Scientist: The target is the SsgG protein from Streptomyces sp. NRRL F-5122: MGYPDLELNVCLTLAVTSDLQVRVPARFSYVCADPYAVQVSFHITSDRVVQWTFARELLDQGMTAATGIGDVRIAPIQPSLGRHFSIELKSPDGFARLEGPVAPIRAWIAKTHEAVPTGSETALLDLDRFLEERSGR

The starting nanobody, numbered sequentially along its chain, is: QVQLQESGGGLVQAGGSLRLSCAGSGRIDSIYLVAWFRQAPGKEREFVSSIRFYDSKKVYRDSVKGRFTIARDNAANAVYLQMNSLKPEDTAVYYCAAVGLSPLAIYWGQGTQVTVSS

Computed backbone of the complex, before any changes:
Amino acid sequence: MGYPDLELNVCLTLAVTSDLQVRVPARFSYVCADPYAVQVSFHITSDRVVQWTFARELLDQGMTAATGIGDVRIAPIQPSLGRHFSIELKSPDGFARLEGPVAPIRAWIAKTHEAVPTGSETALLDLDRFLEERSGR
Amino acid sequence: QVQLQESGGGLVQAGGSLRLSCAGSGRIDSIYLVAWFRQAPGKEREFVSSIRFYDSKKVYRDSVKGRFTIARDNAANAVYLQMNSLKPEDTAVYYCAAVGLSPLAIYWGQGTQVTVSS
């Protein structure tokens, strides 16, 4: 039985400086067949999409505390207010910091946990690996 | 390994003109926007002008509107800032920044000094 894709559309802001901010429509995606990961697609123009993949746990924890030691770092902005978060993306030649609202992200993460509870991820991943081996791909 | 390089700065008398250039090395598959900023001694970096690549929308800080013109040169893969009727208050280090789409990142140049003497 296949699991549904879970999507959230939200507008983020890319901060170049306090004087220059760029509106970035984003789509968060969760597929139960890849249960540890979330994908974020940044739709800056109608014909260009930039995609990042990172741990669901990183996104979840990042809504309440600074999380991440690698290329993706997520933290609440002014944690006592809890309304906004930042996501920092490192690449070999560059750096981007985006900001967004916490509430819709937390609600969406909760839906992913309803679909695949914490602790159940391994069972789904093992099934996917088994099917891939049998398909020869 | 995208690097931006500003050029065209220097010393000029009030009322004079300078043309700054922002040129990229390496590849950015697409650029969303290029912007100029400036920073005077003891002050915060401030926005000067930007050009959005897909529709060529130009934005200017109010204090430079009508004196500065931003333009891109498609052939040279460069963005220019033409600065006319320069005033001593335009004295600053000028920086270009680019918002790249592949990867999504902000790239900064090293800066070029503009000095306007009275």
């Amino acid at each position: 039985m296949g699991y549904p894709d879970l999507e959230l559309n939200v507008c983020l802001t890319l901060a170049v400086t306090s004087d220059l901010q760029v509106r970035v429509p984003a789509r968060f995606s969760y597929v139960c067949a890849d249960p540890y990961a979330v994908q974020v697609s940044f739709h800056i123009t109608s014909d260009r999409v930039v995609q990042w993949t990172f741990a669901r746990e990183l996104l979840d924890q990042g809504m309440t505390a600074a999380t991440g030691i690698g290329d993706v770092r997520i933290a609440p902005i002014q944690p006592s207010l809890g309304r906004h978060f930042s996501i920092e993306l490192k690449s070999p030649d560059g750096f981007a910091r985006l900001e967004g609202p916490v509430a819709p992200i937390r609600a969406w993460i909760a839906k992913t946990h309803e679909a695949v509870p914490t602790g159940s991820e391994t069972a789904l991943l093992d099934l996917d690996r088994f099917l891939e081996e049998r398909s020869g791909r | 390994q995208v690097q931006l390089q500003e050029s065209g700065g220097g010393l000029v008398q009030a009322g004079g003109s300078l043309r700054l250039s922002c040129a990229g090395s390496g590849r950015i598959d697409s650029i969303y926007l290029v912007a100029w900023f400036r920073q005077a001694p003891g002050k915060e970096r401030e926005f000067v002008s930007s050009i959005r690549f897909y529709d060529s929308k130009k934005v200017y800080r109010d204090s430079v509107k009508g004196r500065f013109t931003i333009a891109r040169d498609n052939a040279a893969n460069a963005v220019y800032l033409q600065m006319n009727s320069l005033k001593p208050e335009d004295t600053a280090v000028y920086y270009c920044a680019a918002v790249g789409l592949s990867p999504l990142a902000i790239y900064w140049g090293q800066g070029t000094q503009v000095t306007v003497s009275s």

Colleague: All the structures here are predicted, and each effect reflects a computed assessment of the interface rather than a measurement.

Scientist: The first step puts glutamate in place of Ser102, in the binder's CDR3 loop. The serine only grazes the target's Arg48. What happens?

Colleague: The modelled interface improves, and this becomes the current lead. Glu102 forms a salt bridge with Arg48, while the binder's Ser30 loses its hydrogen bond to that arginine. Pairing opposite charges probably outweighs the loss.

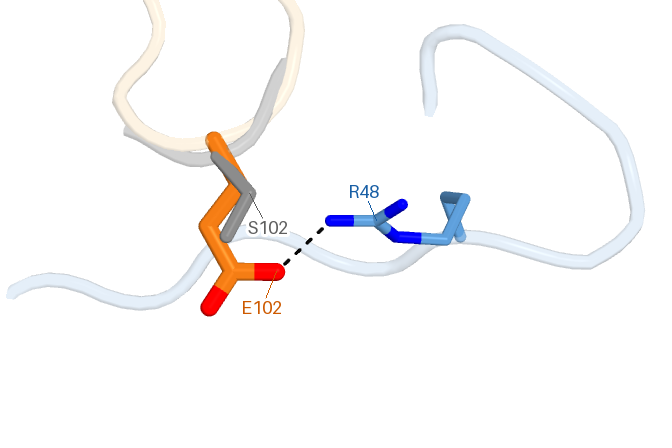
Glutamate in place of Ser102 beside the target's Arg48, with the old side chain gray, the new one orange and target residues blue. The close-ups each come from a single predicted structure, whose polar contacts are dashed; the discussion ignores those that don't recur across predictions.

Scientist: Next come arginine in place of Tyr32 and isoleucine in place of Leu33, both in CDR1, with threonine in place of Ile106 in CDR3. What do the old residues touch?

Colleague: Tyr32 rests on the target's Val22, Ile44 and Thr45, and Leu33 brushes Leu20 and Val22. Ile106 lies against Leu14 and Val16, making a backbone hydrogen bond with Phe95. Predicted binding is far weaker, with no reliable pose. Adding charge and polarity at greasy contacts may be responsible, but no single replacement can be blamed.

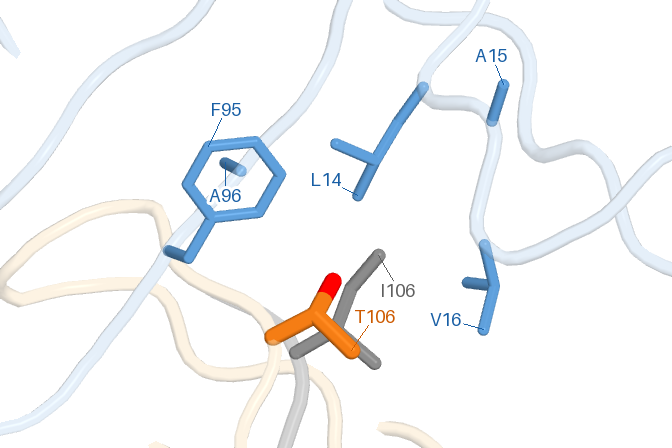
Threonine in place of Ile106, with the target's Leu14, Val16 and Phe95.

Scientist: What about valine alone in place of Ile106, at that same contact?

Colleague: Predicted affinity rises sharply, and Val106 is carried forward. It keeps the target's Val16 and the backbone bond to Phe95 but gives up Leu14, and the binder's Ala105 loses contact with Phe95. These losses don't explain the gain. Perhaps the smaller side chain lets the backbones pair more comfortably.

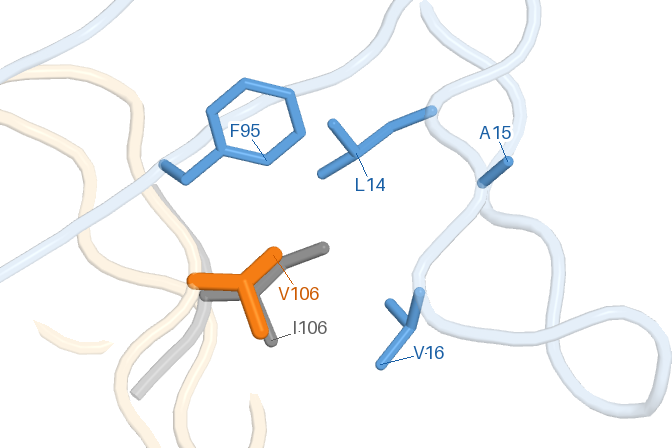
Valine in place of Ile106, with the target's Leu14, Val16 and Phe95.

Scientist: Suppose we have asparagine in place of Ser30 in CDR1 and arginine in place of Leu104 in CDR3.

Colleague: Ser30 skims the target's Arg48, while Leu104 nestles against Phe42, Ile44 and Leu98. The modelled interface deteriorates badly, and the binder has no dependable placement. Burying a charge among hydrophobic residues is the likelier cause, though the replacements come together.

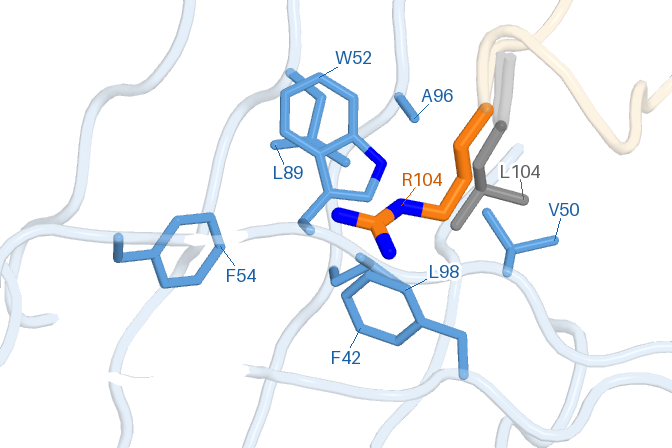
Arginine in place of Leu104, overlaid on the earlier design's pose, with the target's Phe42, Val50, Trp52 and Leu98.

Scientist: And methionine in place of Tyr32, tryptophan in place of Tyr54 in CDR2, and glutamine in place of Glu102?

Colleague: Tyr32 covers the target's Val22, Ile44 and Thr45, Tyr54 also meets Thr45, and Glu102 pairs with Arg48. This is a much poorer predicted binder, without a trustworthy pose. One ring disappears, another grows and a charge is neutralized, so the cause stays unresolved.

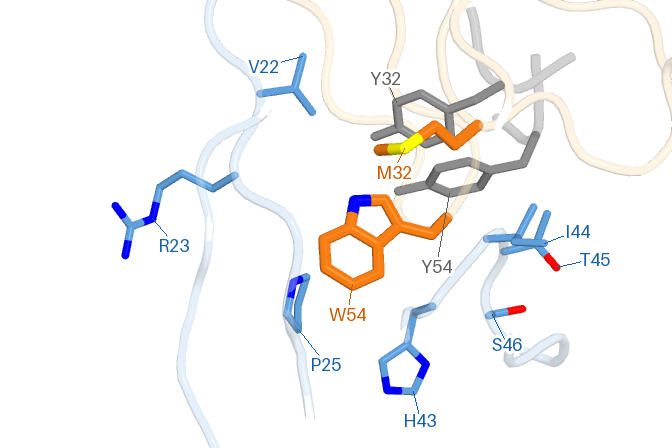
Methionine in place of Tyr32 and tryptophan in place of Tyr54, near the target's Val22, Ile44 and Thr45.

Scientist: The binder's Pro103, in CDR3, hardly reaches the target's Ser91. How does serine in place of Pro103 fare?

Colleague: It is predicted to be harmful. Serine makes only glancing contact with the target's Val50, Ser91, Asp93 and Ala96. The binder's Leu104 gains Val50, but Leu101 loses Ile44 and Tyr107 loses Gly94. The loop may loosen without gaining a useful interaction in return.

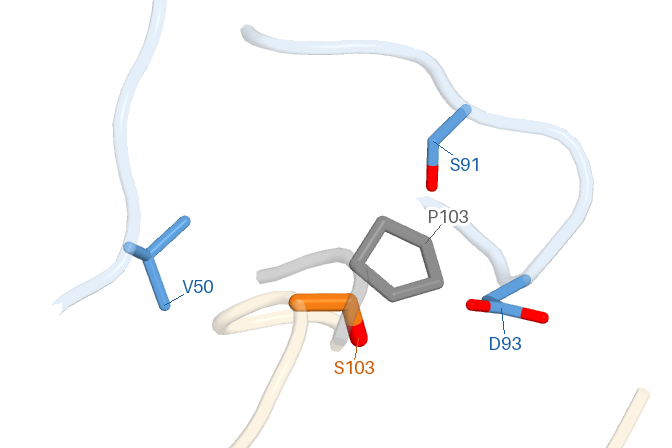
Serine in place of Pro103, with the target's Val50, Ser91 and Asp93.

Scientist: Further along CDR3, Ala105 sits against the target's Gly94. What does proline in place of Ala105 do?

Colleague: Predicted affinity falls steeply, and no convincing pose emerges. Proline restricts the backbone and lacks an amide hydrogen, which could disturb the neighbouring bond between the binder's Val106 and the target's Phe95.

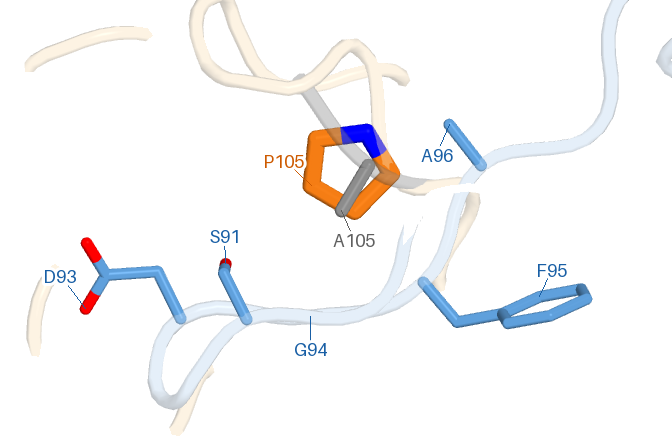
Proline in place of Ala105, with the target's Gly94, Phe95 and Ala96.

Scientist: And tyrosine in place of Ala105, starting from that same Gly94 contact?

Colleague: Predicted binding is weaker, so alanine stays. Tyrosine reaches the target's Leu89, Ser91, Gly94, Phe95 and Ala96, yet wider contact doesn't translate into a gain. Its rigid ring or polar hydroxyl may fit the space poorly.

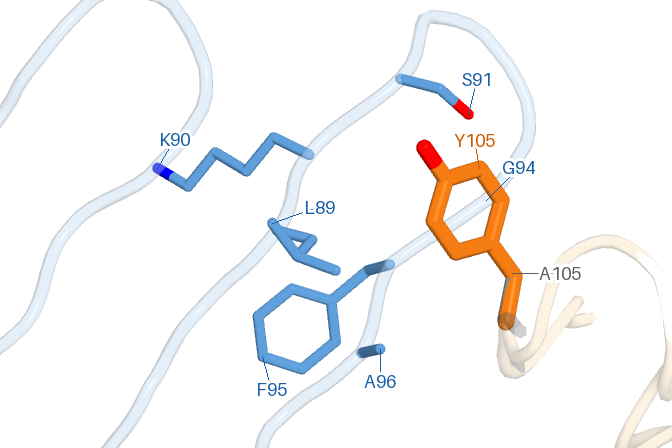
Tyrosine in place of Ala105, with the target's Leu89, Ser91, Gly94, Phe95 and Ala96.

Scientist: Now take aspartate in place of Pro103, which grazes the target's Ser91, together with leucine in place of Ala105, which touches Gly94.

Colleague: The pair gives a better predicted binder and becomes the current lead. Leu105 settles against the target's Leu89, Gly94, Phe95 and Ala96, while Asp103 brushes Val50 and Trp52. The binder's Leu104 gains Val50, and Leu101 loses Ile44. Leucine may fill the space more easily than tyrosine, but aspartate could share the credit.

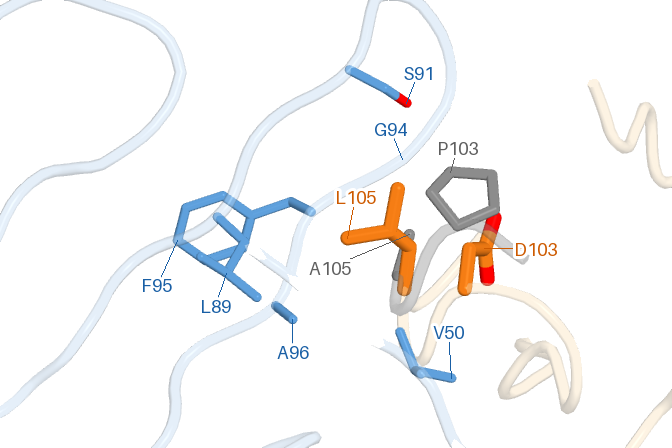
Leucine in place of Ala105 and aspartate in place of Pro103, with the target's Val50, Leu89, Phe95 and Ala96.

Scientist: How about leucine in place of Ala35 in CDR1, methionine in place of Asp103, and leucine in place of Val106?

Colleague: Ala35 lightly touches the target's Leu20, and Asp103 skims Val50 and Trp52. Val106 holds Val16 and the backbone bond to Phe95. The modelled interface deteriorates severely, leaving no credible pose. All three side chains grow, so crowding is plausible, though its location is uncertain.

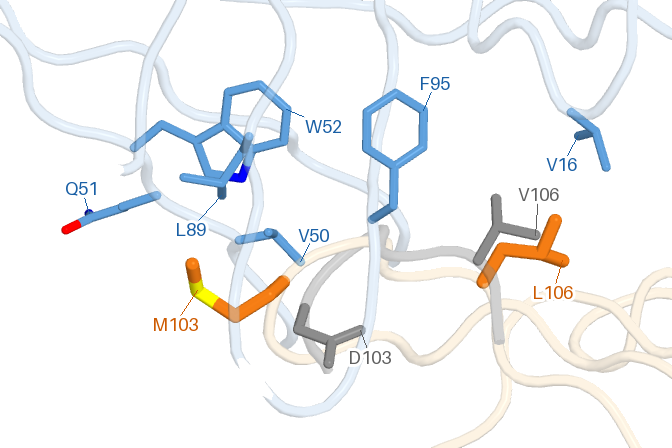
Leucine in place of Val106 and methionine in place of Asp103, with the target's Val16, Val50, Trp52 and Phe95.

Scientist: The next step has leucine in place of Glu102 and isoleucine in place of Leu104.

Colleague: Glu102 bridges to the target's Arg48, and Leu104 now contacts Leu14, Val24, Phe42, Ile44, Val50 and Leu98. Together the replacements are predicted to be harmless, without benefit, so the current lead stands. Leu102 just grazes Arg48 and Val50, while Ile104 keeps Val24, Phe42 and Val50. Either the lost contacts matter little or opposing effects cancel.

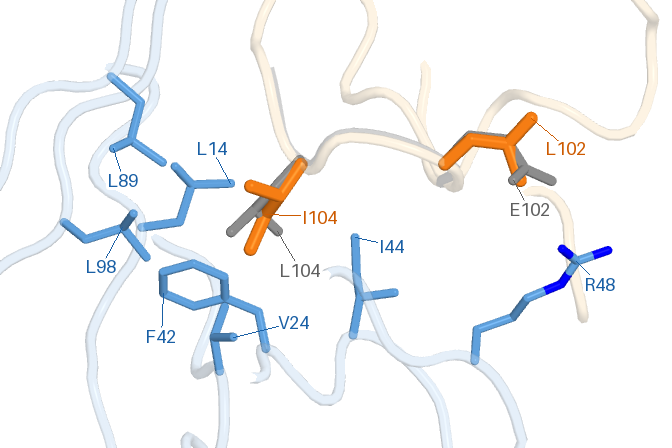
Isoleucine in place of Leu104 and leucine in place of Glu102, with the target's Val24, Phe42, Ile44 and Arg48.

Scientist: What if isoleucine in place of Leu104 comes with isoleucine in place of Val99 and serine in place of Gly100, all in CDR3?

Colleague: Leu104 occupies that same hydrophobic patch, Val99 meets the target's Leu14, and Gly100 scarcely touches Ile44. Predicted binding is stronger, and all three enter the current lead. Ile99 spans Leu14 and Val16, Ile104 rests on Val24, Phe42 and Val50, and Ser100 has no lasting contact. The binder's Asp103 gains a backbone hydrogen bond to the target's Trp52, and Leu105 adds Trp52 and Lys90. The loop seems better seated, though no replacement is isolated as the cause.

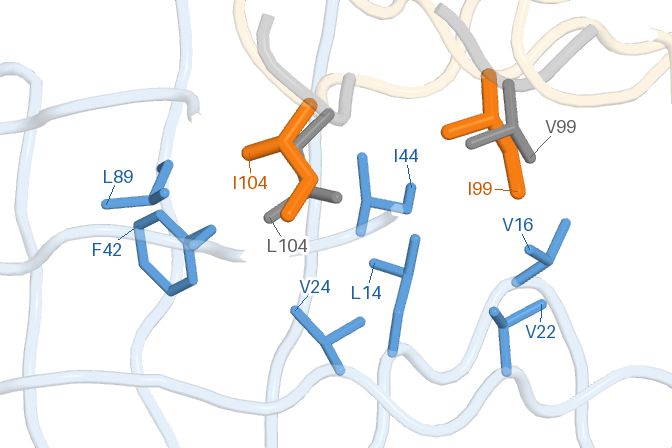
Isoleucine in place of both Leu104 and Val99, with the target's Leu14, Val16, Val24 and Phe42.

Scientist: Glu102 still pairs with the target's Arg48. What follows from isoleucine in place of Glu102?

Colleague: Predicted affinity is essentially unchanged, and glutamate stays. Ile102 loses the salt bridge and merely brushes the target's Val50. Although glutamate improved on serine earlier, its charge appears dispensable in this loop.

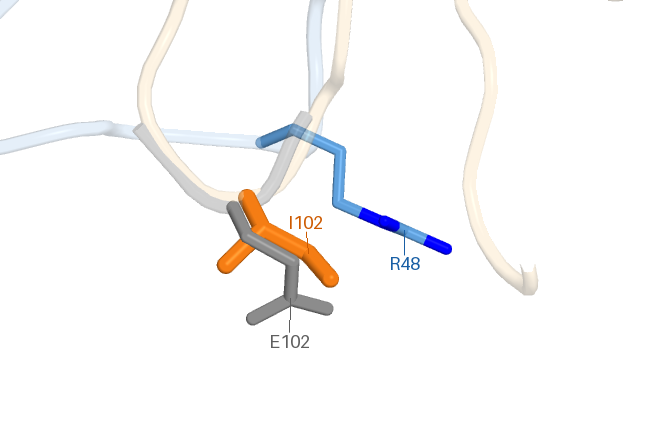
Isoleucine in place of Glu102, beside the target's Arg48.

Scientist: Consider isoleucine in place of Tyr32, with proline in place of Leu101 and glycine in place of Tyr107 in CDR3.

Colleague: Tyr32 lies on the target's Val22, Ile44 and Thr45, Leu101 on Arg48, and Tyr107 on Asp93 and Gly94. The combination is predicted to be very harmful, and the pose becomes uncertain. Removing two rings while changing the loop's flexibility offers several possible causes.

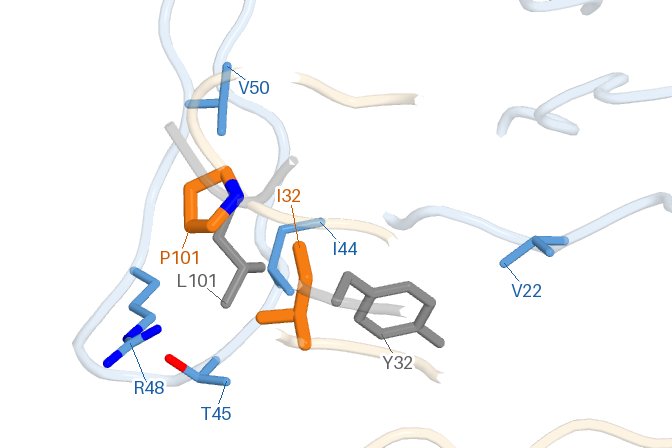
Isoleucine in place of Tyr32 and proline in place of Leu101, with the target's Val22, Ile44, Thr45 and Arg48.

Scientist: What about leucine in place of Ala35, histidine in place of Tyr54, and glutamate in place of Leu101?

Colleague: Ala35 and Tyr54 only skim the target's Leu20 and Thr45, respectively, while Leu101 leans on Arg48. Predicted binding is much weaker. Leu35 presses against Leu20, His54 makes no steady contact, and Glu101 touches Arg48 without forming a salt bridge. Elsewhere, the binder's Tyr32, Phe47 and Ile99 lose contact with the target's Val22, Asp19 and Val16, respectively. Leu35 might wedge the surfaces apart, but the other replacements could contribute.

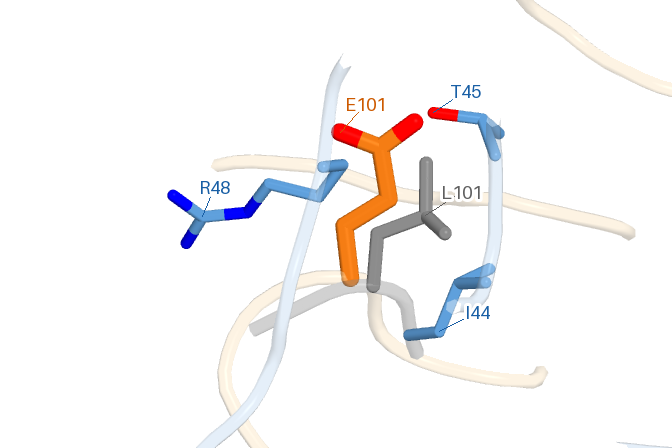
Glutamate in place of Leu101, with the target's Ile44, Thr45 and Arg48.

Scientist: Asp103 has a backbone hydrogen bond to the target's Trp52. How does leucine in place of Asp103 compare?

Colleague: It makes a poorer predicted binder. The backbone bond survives, but the binder's Glu102 loses its salt bridge to the target's Arg48. Since that bridge seemed dispensable, the contacts don't fully explain this. Aspartate may suit the loop's shape or exposure to water better.

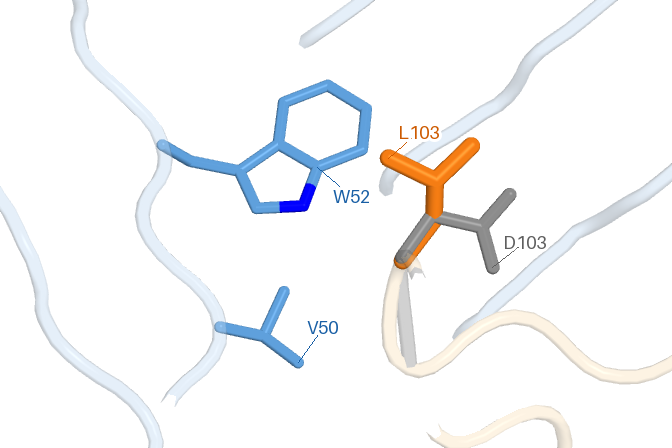
Leucine in place of Asp103, with the target's Val50 and Trp52.

Scientist: And asparagine in place of Ser30, with aspartate in place of Ser56 in CDR2?

Colleague: Ser30 grazes the target's Arg48, and Ser56 has no stable contact. The modelled interface holds about level, so neither is kept. Asn30 hydrogen-bonds to Arg48 as Glu102 loses its bridge, probably an even trade. Asp56 stays clear, and the binder's Gln1 picks up the target's Asp93. Tolerance of Asn30 here points toward Arg104 as the earlier problem.

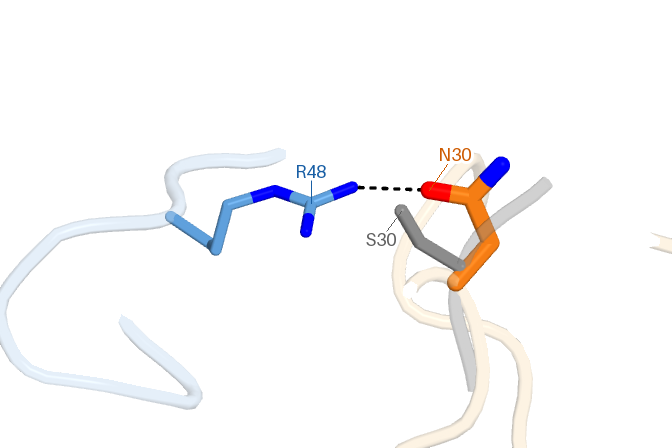
Asparagine in place of Ser30, beside the target's Arg48.

Scientist: Then what about threonine in place of Ser30, phenylalanine in place of Asp103, and threonine in place of Tyr107?

Colleague: Ser30 skims the target's Arg48, Asp103 bonds through the backbone to Trp52, and Tyr107 covers Asp93 and Gly94. Predicted affinity falls a long way, with no reliable pose. A hydrophobic residue at 103 and the loss of the ring at 107 are both suspects.

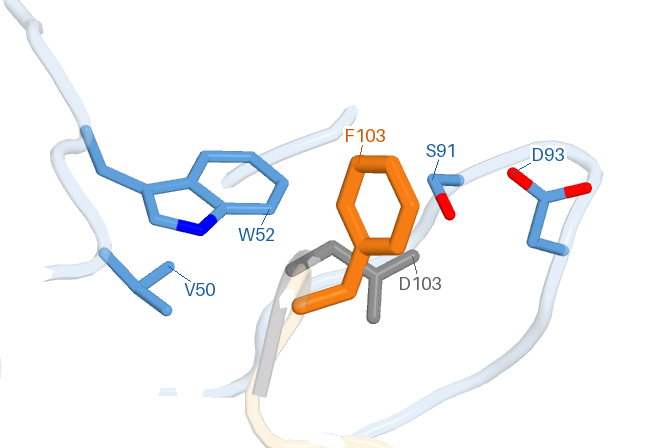
Phenylalanine in place of Asp103, with the target's Val50, Trp52, Ser91 and Asp93.

Scientist: Which design comes out best overall?

Colleague: The current lead, carrying Ile99, Ser100, Glu102, Asp103, Ile104, Leu105 and Val106, all in CDR3. It is a far better predicted binder than the start, with a confidently modelled interface: QVQLQESGGGLVQAGGSLRLSCAGSGRIDSIYLVAWFRQAPGKEREFVSSIRFYDSKKVYRDSVKGRFTIARDNAANAVYLQMNSLKPEDTAVYYCAAISLEDILVYWGQGTQVTVSS

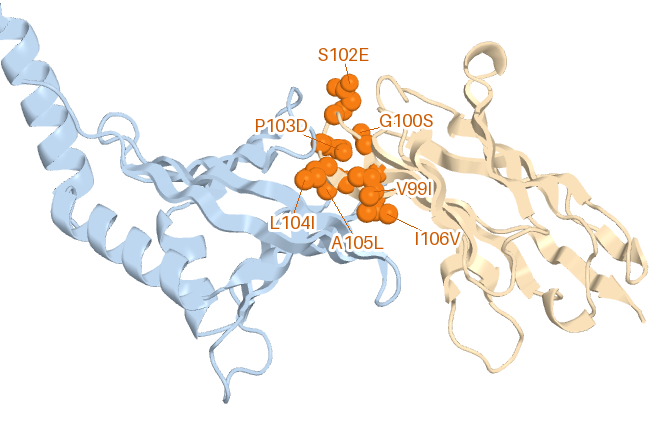
The whole final complex, with the target pale blue, the binder pale orange and side chains that differ from the start as orange spheres.

Scientist: So what does this target want from a binder?

Colleague: The predictions favor a CDR3 with well-fitted aliphatic side chains. Valine at 106 is the clearest preference, meeting the target's Val16 while its backbone pairs with Phe95. The favored combinations put isoleucine at 99 against Leu14 and Val16, isoleucine at 104 against Val24, Phe42 and Val50, and leucine at 105 against Trp52, Leu89 and Phe95. At 103, aspartate is preferred to leucine. Glutamate at 102 can pair with the target's Arg48, though isoleucine does about as well.

Around that core, the best design keeps Tyr32, Leu101 and Tyr107, along with framework residues Phe37, Phe47 and Trp108, which cover the target's stretch from Val16 to Leu20. The predictions disfavor proline or tyrosine at 105 and serine at 103. Less certainly, because these came in combinations, they argue against charge at 104, extra bulk at 35, and losing the rings at 32 or 107.